Antibody substitutions at a charged surface of ribosomal protein uS17

How does an antibody hold a surface where lysines and arginines lie among acidic side chains, small hydrophobic patches and exposed backbone? Covering a charge costs it some of its water, and the binder has to offer something in return. Our target, small ribosomal subunit protein uS17 from Planctomycetota, poses this problem to an antibody Fv. Every structure and outcome here is a computed prediction, with nothing measured in a laboratory.

The target sequence is: METQKIKKSKDAVVVSKSGDKSVVCQIDYKIKHPKYGKYIRRRTKLGVHDPQNQAAIGDRVEITECRPISKTKNWRLVKVLKKAVTE

The starting Fv is: VH: QVQLVQSGAEVKKPGASVKVSCKASGYTFTSSLIHWVRQAPGQGLEWMGYILTDDGLAKYAQNFQDRVTMTRDTSISTAYMELSRLRSDDTAVYYCARRQQNGEGGAMDYWGQGTTVTVSS VL: DIVMSQSPSSLSASVGDRVTITCKSSQSITREFINKNALAWYQQKPGKSPKLLIYWASNRYSGVPDRFSGSGSGTDFTLTISSLQPEDFATYYCQQGYDDDTFGQGTKLEIK

HC and LC mark the antibody's heavy and light chains, and numbering runs sequentially along each chain. Each trial is compared with the best design so far, which we call the template.

The first trial changes HC Thr30 to Leu, Asp54 to Lys, Leu57 to Val and Glu104 to Ala. In that order, the old residues graze target Gln52, pair with target Arg76, rest against target Gln4, Ile6 and Arg76, and touch target Lys83. The set is predicted to be damaging. The model cannot place this variant reliably, though a lysine facing target Arg76 plausibly turns attraction into repulsion.

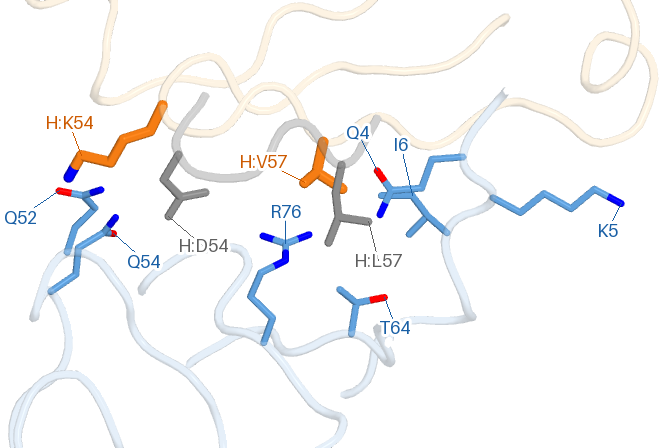
HC Leu57 to Val and Asp54 to Lys near target Gln4, Ile6 and Arg76, with old side chains gray, new ones orange and target residues blue. In every panel, a dashed line is a polar contact in that particular model; a bond that most other predictions lack is treated as absent in the text.

In CDR-L1, we next take LC Arg31 to Lys and Phe33 to Trp. The arginine forms salt bridges with target Asp11 and Glu62, while the phenylalanine covers target Asp11, Ala12, Val13 and Arg60. Predicted affinity decreases, and no dependable complex emerges. Lysine may span two carboxylates less well, or tryptophan may be too bulky.

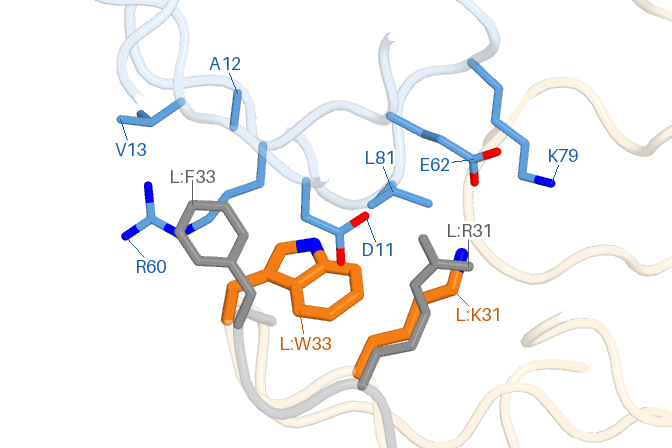
LC Arg31 to Lys and Phe33 to Trp, overlaid on the template pose, beside target Asp11, Val13, Arg60 and Glu62.

Now consider HC Asp54 to Met with LC Phe33 to Leu. The aspartate touches target Pro51 and pairs with Arg76, and the phenylalanine covers the patch around target Val13. The modelled interface improves greatly, making this the template. Methionine lies against target Pro51 and Gln52, leucine keeps the ring's partners, and the HC Thr30 backbone gains a hydrogen bond to target Gln52. Leucine may fit the patch more comfortably, but either substitution could be responsible.

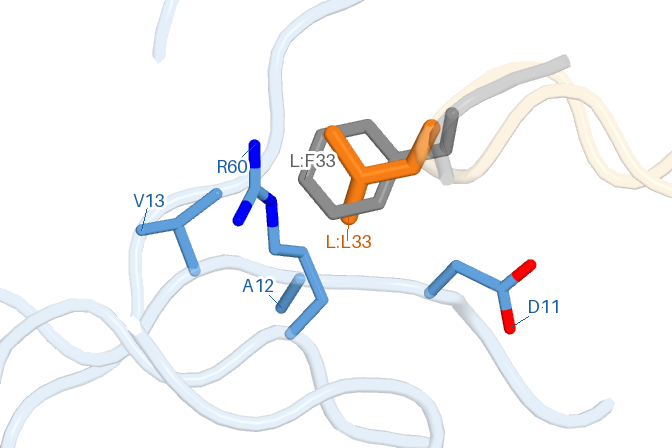
LC Phe33 to Leu beside target Asp11, Ala12, Val13 and Arg60.

The next trial takes HC Leu57 to Gln and Gly105 to Ala. In this template the leucine meets target Cys66 and Arg76, and the glycine brushes target Lys79. The pair is predicted to weaken binding. Glutamine hydrogen-bonds to target Gln4 and touches Ile6, while alanine leans on target Lys79. Perhaps the new polar contact does not repay the lost hydrophobic packing.

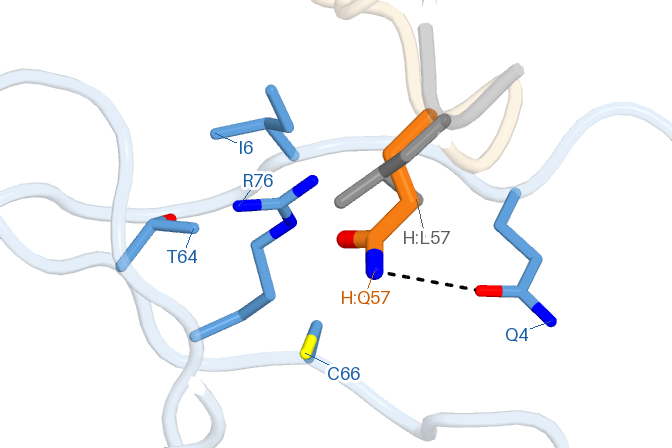
HC Leu57 to Gln among target Gln4, Ile6, Cys66 and Arg76.

We then combine HC Gln101 to Arg and Gly105 to Ile with LC Arg31 to Ile and Ile34 to Val. The glutamine hydrogen-bonds to the target backbone at Val78 and Val80, with the glycine near target Lys79. The arginine holds the target's acidic pair, and the isoleucine contacts target Arg60, Leu81 and Lys82. Predicted affinity decreases sharply, leaving no credible binding geometry. Disturbing two polar anchors at once is a likely cause.

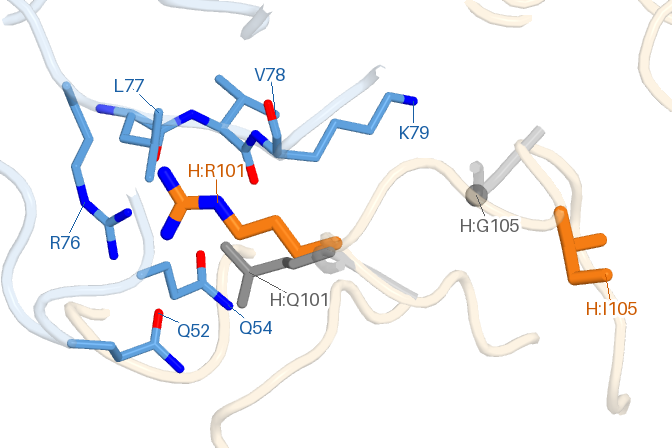
HC Gln101 to Arg and Gly105 to Ile, overlaid on the template pose, near target Gln54, Val78 and Lys79.

HC Leu33 to Tyr and Tyr50 to Val alter two residues that only skim target Val78. Together they are predicted to be severely damaging, and the antibody's placement becomes uncertain. Such light contacts do not explain the loss, although these residues might support the neighbouring loops.

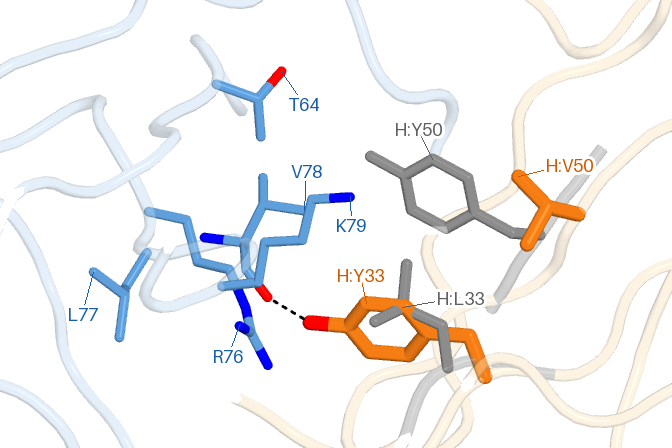
HC Leu33 to Tyr and Tyr50 to Val near target Arg76, Val78 and Lys79.

Next come HC Arg99 to Asn and LC Arg31 to Leu. Both arginines sit near the like charge of target Lys79, and the LC one also bridges target Asp11 and Glu62. The modelled interface deteriorates badly, with no trustworthy arrangement to inspect. Any relief of repulsion is probably outweighed by giving up the salt bridges.

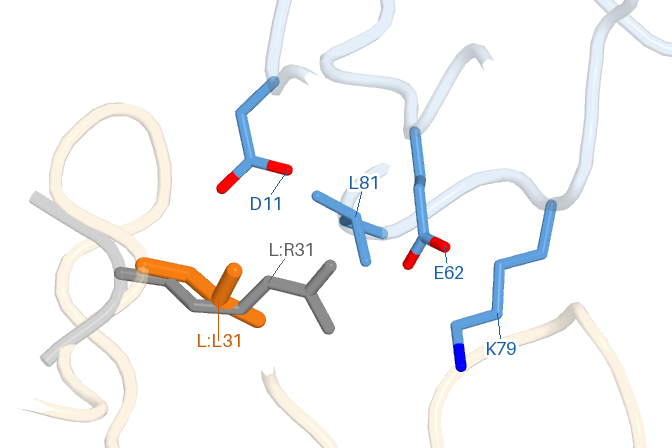
LC Arg31 to Leu, overlaid on the template pose, with target Asp11, Glu62, Lys79 and Leu81.

Another trial pairs HC Thr30 to Gln with HC Arg99 to Asp. The threonine's backbone bonds to target Gln52, and the arginine lies against target Lys79. The substitutions are predicted to be tolerated, with about the same result, so the template stays. The backbone bond survives, and aspartate forms a salt bridge with the lysine. That attraction may only just cover the cost of shedding water.

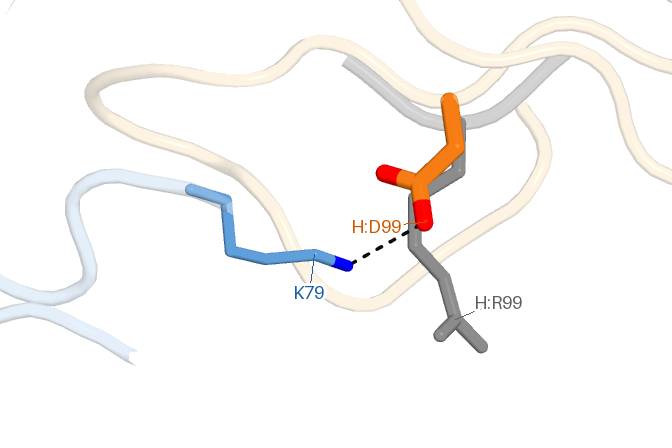
HC Arg99 to Asp beside target Lys79.

What about HC Leu52 to Glu with HC Gln101 to Ser? The leucine rests on target Arg76 and Val78, and the glutamine reaches the backbone of the same strand. This is predicted to weaken binding greatly, and the model finds no convincing complex. Serine is probably too short to replace glutamine, and glutamate may suit a valine neighbour poorly.

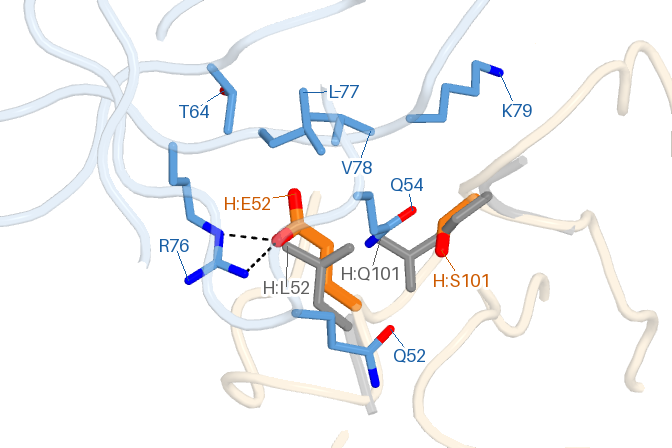
HC Leu52 to Glu and Gln101 to Ser near target Gln54, Arg76 and Val78.

We now take HC Met54 to Asp, Gln100 to Arg, Asn102 to Arg and Glu104 to Thr. The methionine contacts target Pro51 and Gln52, the glutamine and asparagine graze target Lys79 and Val80 respectively, and the glutamate has no consistent partner. Predicted affinity decreases steeply, and the new contacts cannot be assigned. CDR-H3 may have become too positive for this lysine-rich stretch of the target.

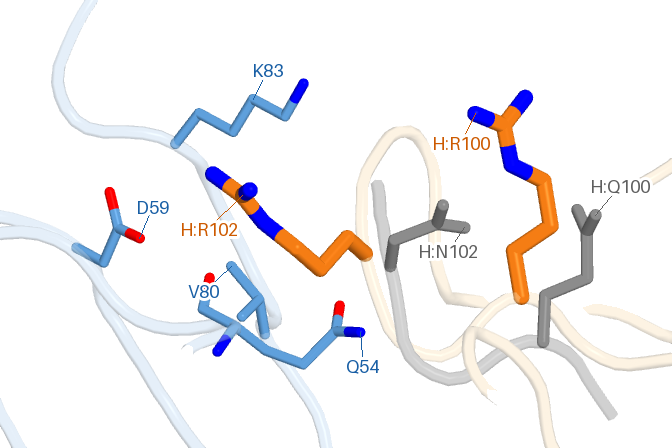
HC Gln100 to Arg and Asn102 to Arg with target Gln54, Asp59, Val80 and Lys83.

A related set is HC Met54 to Asp, Arg99 to Val, Gln100 to Arg and Glu104 to Lys. Again the methionine starts on target Pro51 and Gln52, the arginine and glutamine adjoin target Lys79, and the glutamate is free. The modelled interface deteriorates. Aspartate regains its salt bridge to target Arg76, but none of the new CDR-H3 residues holds the target steadily, and HC Thr30 loses its backbone bond. Those lost contacts may outweigh the gain.

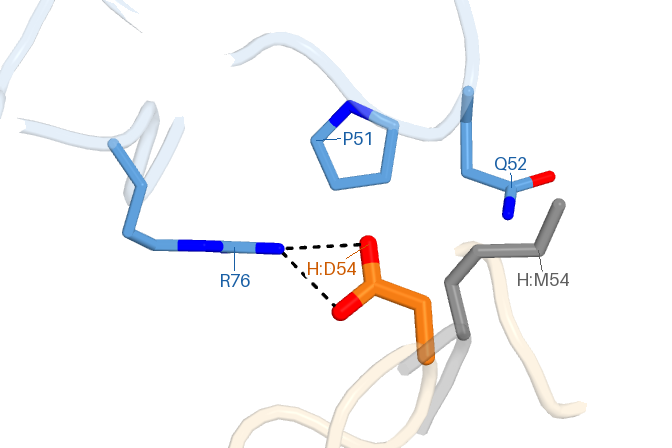
HC Met54 to Asp beside target Pro51, Gln52 and Arg76.

Another set joins HC Met54 to Asp, Asn102 to Arg and Gly105 to Thr with LC Lys36 to Glu. Beyond the methionine's packing, the old residues offer little: asparagine brushes target Val80, glycine brushes target Lys79, and lysine has no regular contact. The combination is predicted to be advantageous and becomes the template. HC Arg102 forms a salt bridge with target Asp59, bonds to the backbone of target Gln54, and lies along target Val80 and Lys83. HC Asp54 pairs with target Arg76, while the other two newcomers make no lasting contact. The arginine looks useful, but it and the aspartate also appeared together in a losing set, so any benefit seems to depend on the surrounding residues.

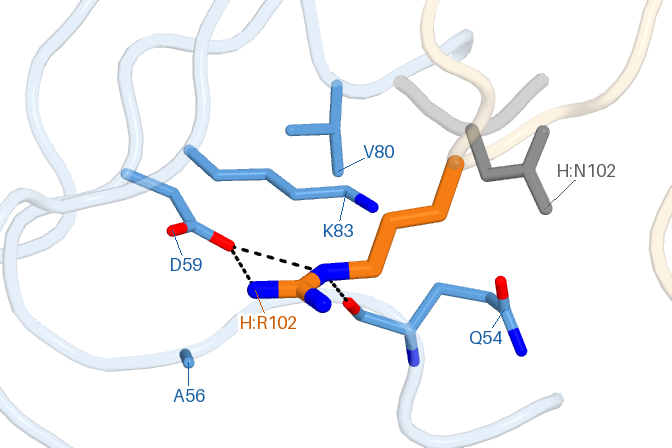
HC Asn102 to Arg among target Gln54, Asp59, Val80 and Lys83.

From here we try HC Leu52 to Met, Lys59 to Gln and Glu104 to Thr with LC Ile34 to Leu. The leucine contacts target Arg76 and Val78, the lysine touches target Ile6, the glutamate now pairs with target Lys83, and the isoleucine meets target Arg60, Leu81 and Lys82. The set is predicted to weaken binding. Both hydrophobic replacements keep their partners, but glutamine lets go of target Ile6 and threonine cannot keep the salt bridge, which may explain the decline.

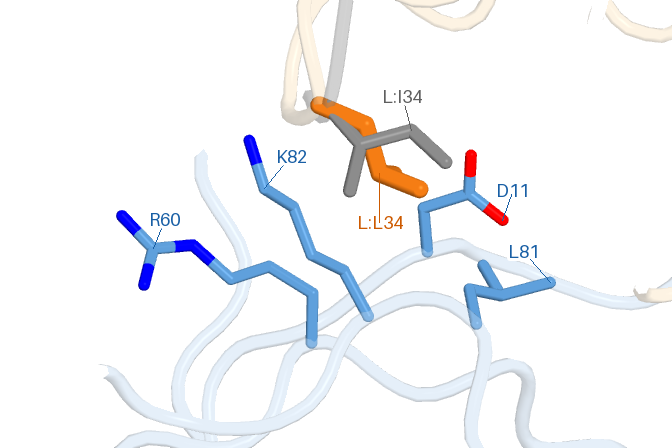
LC Ile34 to Leu beside target Arg60, Leu81 and Lys82.

HC Asp55 to Lys and LC Arg31 to Ile involve two sets of salt bridges, the aspartate's to target Arg76 and the arginine's to target Asp11 and Glu62. The pair is predicted to be highly damaging, with no reliable placement. Charge matching is presumably lost at both sites, though their shares cannot be separated.

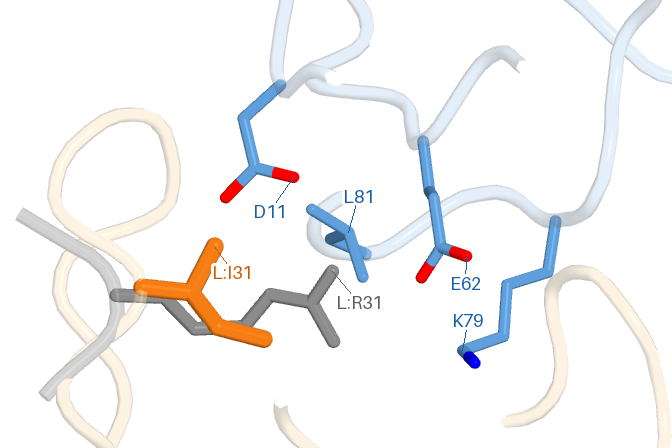
LC Arg31 to Ile, overlaid on the template pose, near target Asp11 and Glu62.

Now take HC Ser31 to Thr and Arg99 to Val. The serine hydrogen-bonds to target Gln54, and the arginine still lies against target Lys79. Predicted affinity increases, and both substitutions are kept. Threonine nestles against target Gln52 and Gln54, valine just reaches target Lys79, and the HC Gly106 backbone gains a hydrogen bond to that lysine. Added packing and reduced repulsion may both contribute, although earlier sets that removed this arginine brought no gain.

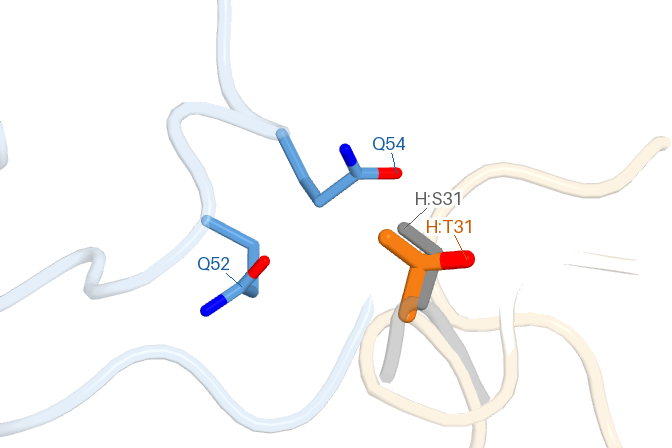
HC Ser31 to Thr beside target Gln52 and Gln54.

This variant ranks best in the series, with a confidently modelled interface that is greatly improved over the start. It carries HC Thr31, Val99, Arg102 and Thr105 with LC Leu33 and Glu36, and HC position 54 is back to aspartate.

Its sequence is: VH: QVQLVQSGAEVKKPGASVKVSCKASGYTFTTSLIHWVRQAPGQGLEWMGYILTDDGLAKYAQNFQDRVTMTRDTSISTAYMELSRLRSDDTAVYYCARVQQRGETGAMDYWGQGTTVTVSS VL: DIVMSQSPSSLSASVGDRVTITCKSSQSITRELINENALAWYQQKPGKSPKLLIYWASNRYSGVPDRFSGSGSGTDFTLTISSLQPEDFATYYCQQGYDDDTFGQGTKLEIK

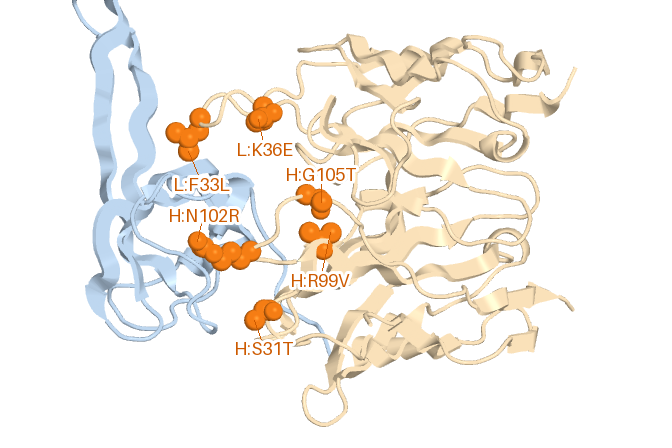
The whole final complex, with the target pale blue, the antibody pale orange and side chains that differ from the start as orange spheres.

So what does this target want? In CDR-L1, the predictions favor LC Arg31 between target Asp11 and Glu62, with medium aliphatic side chains at LC 33 and 34 around target Arg60. In CDR-H2, they favor hydrophobic HC Leu52 and Leu57 and acidic HC Asp55 around target Arg76, while the HC Ala58 backbone pairs with target Gln4 and Ile6. HC 54 can be aspartate or methionine, depending on context. In CDR-H3, they favor HC Gln101 reaching the target backbone and HC Arg102 reaching target Asp59. The best combination also puts an uncharged HC 99 beside target Lys79 and small polar residues at HC 30 and 31 against target Gln52.

The predictions argue against replacing LC Arg31 or HC Gln101, facing target Arg76 with lysine, changing HC Leu33 and Tyr50 together, or adding arginine at HC 100 while removing HC Glu104. Because every trial changes several residues, these preferences remain inferences from combinations. Overall, the models favor charges that have a specific partner within reach, supported by modest hydrophobic packing and hydrogen bonds to the target's backbone.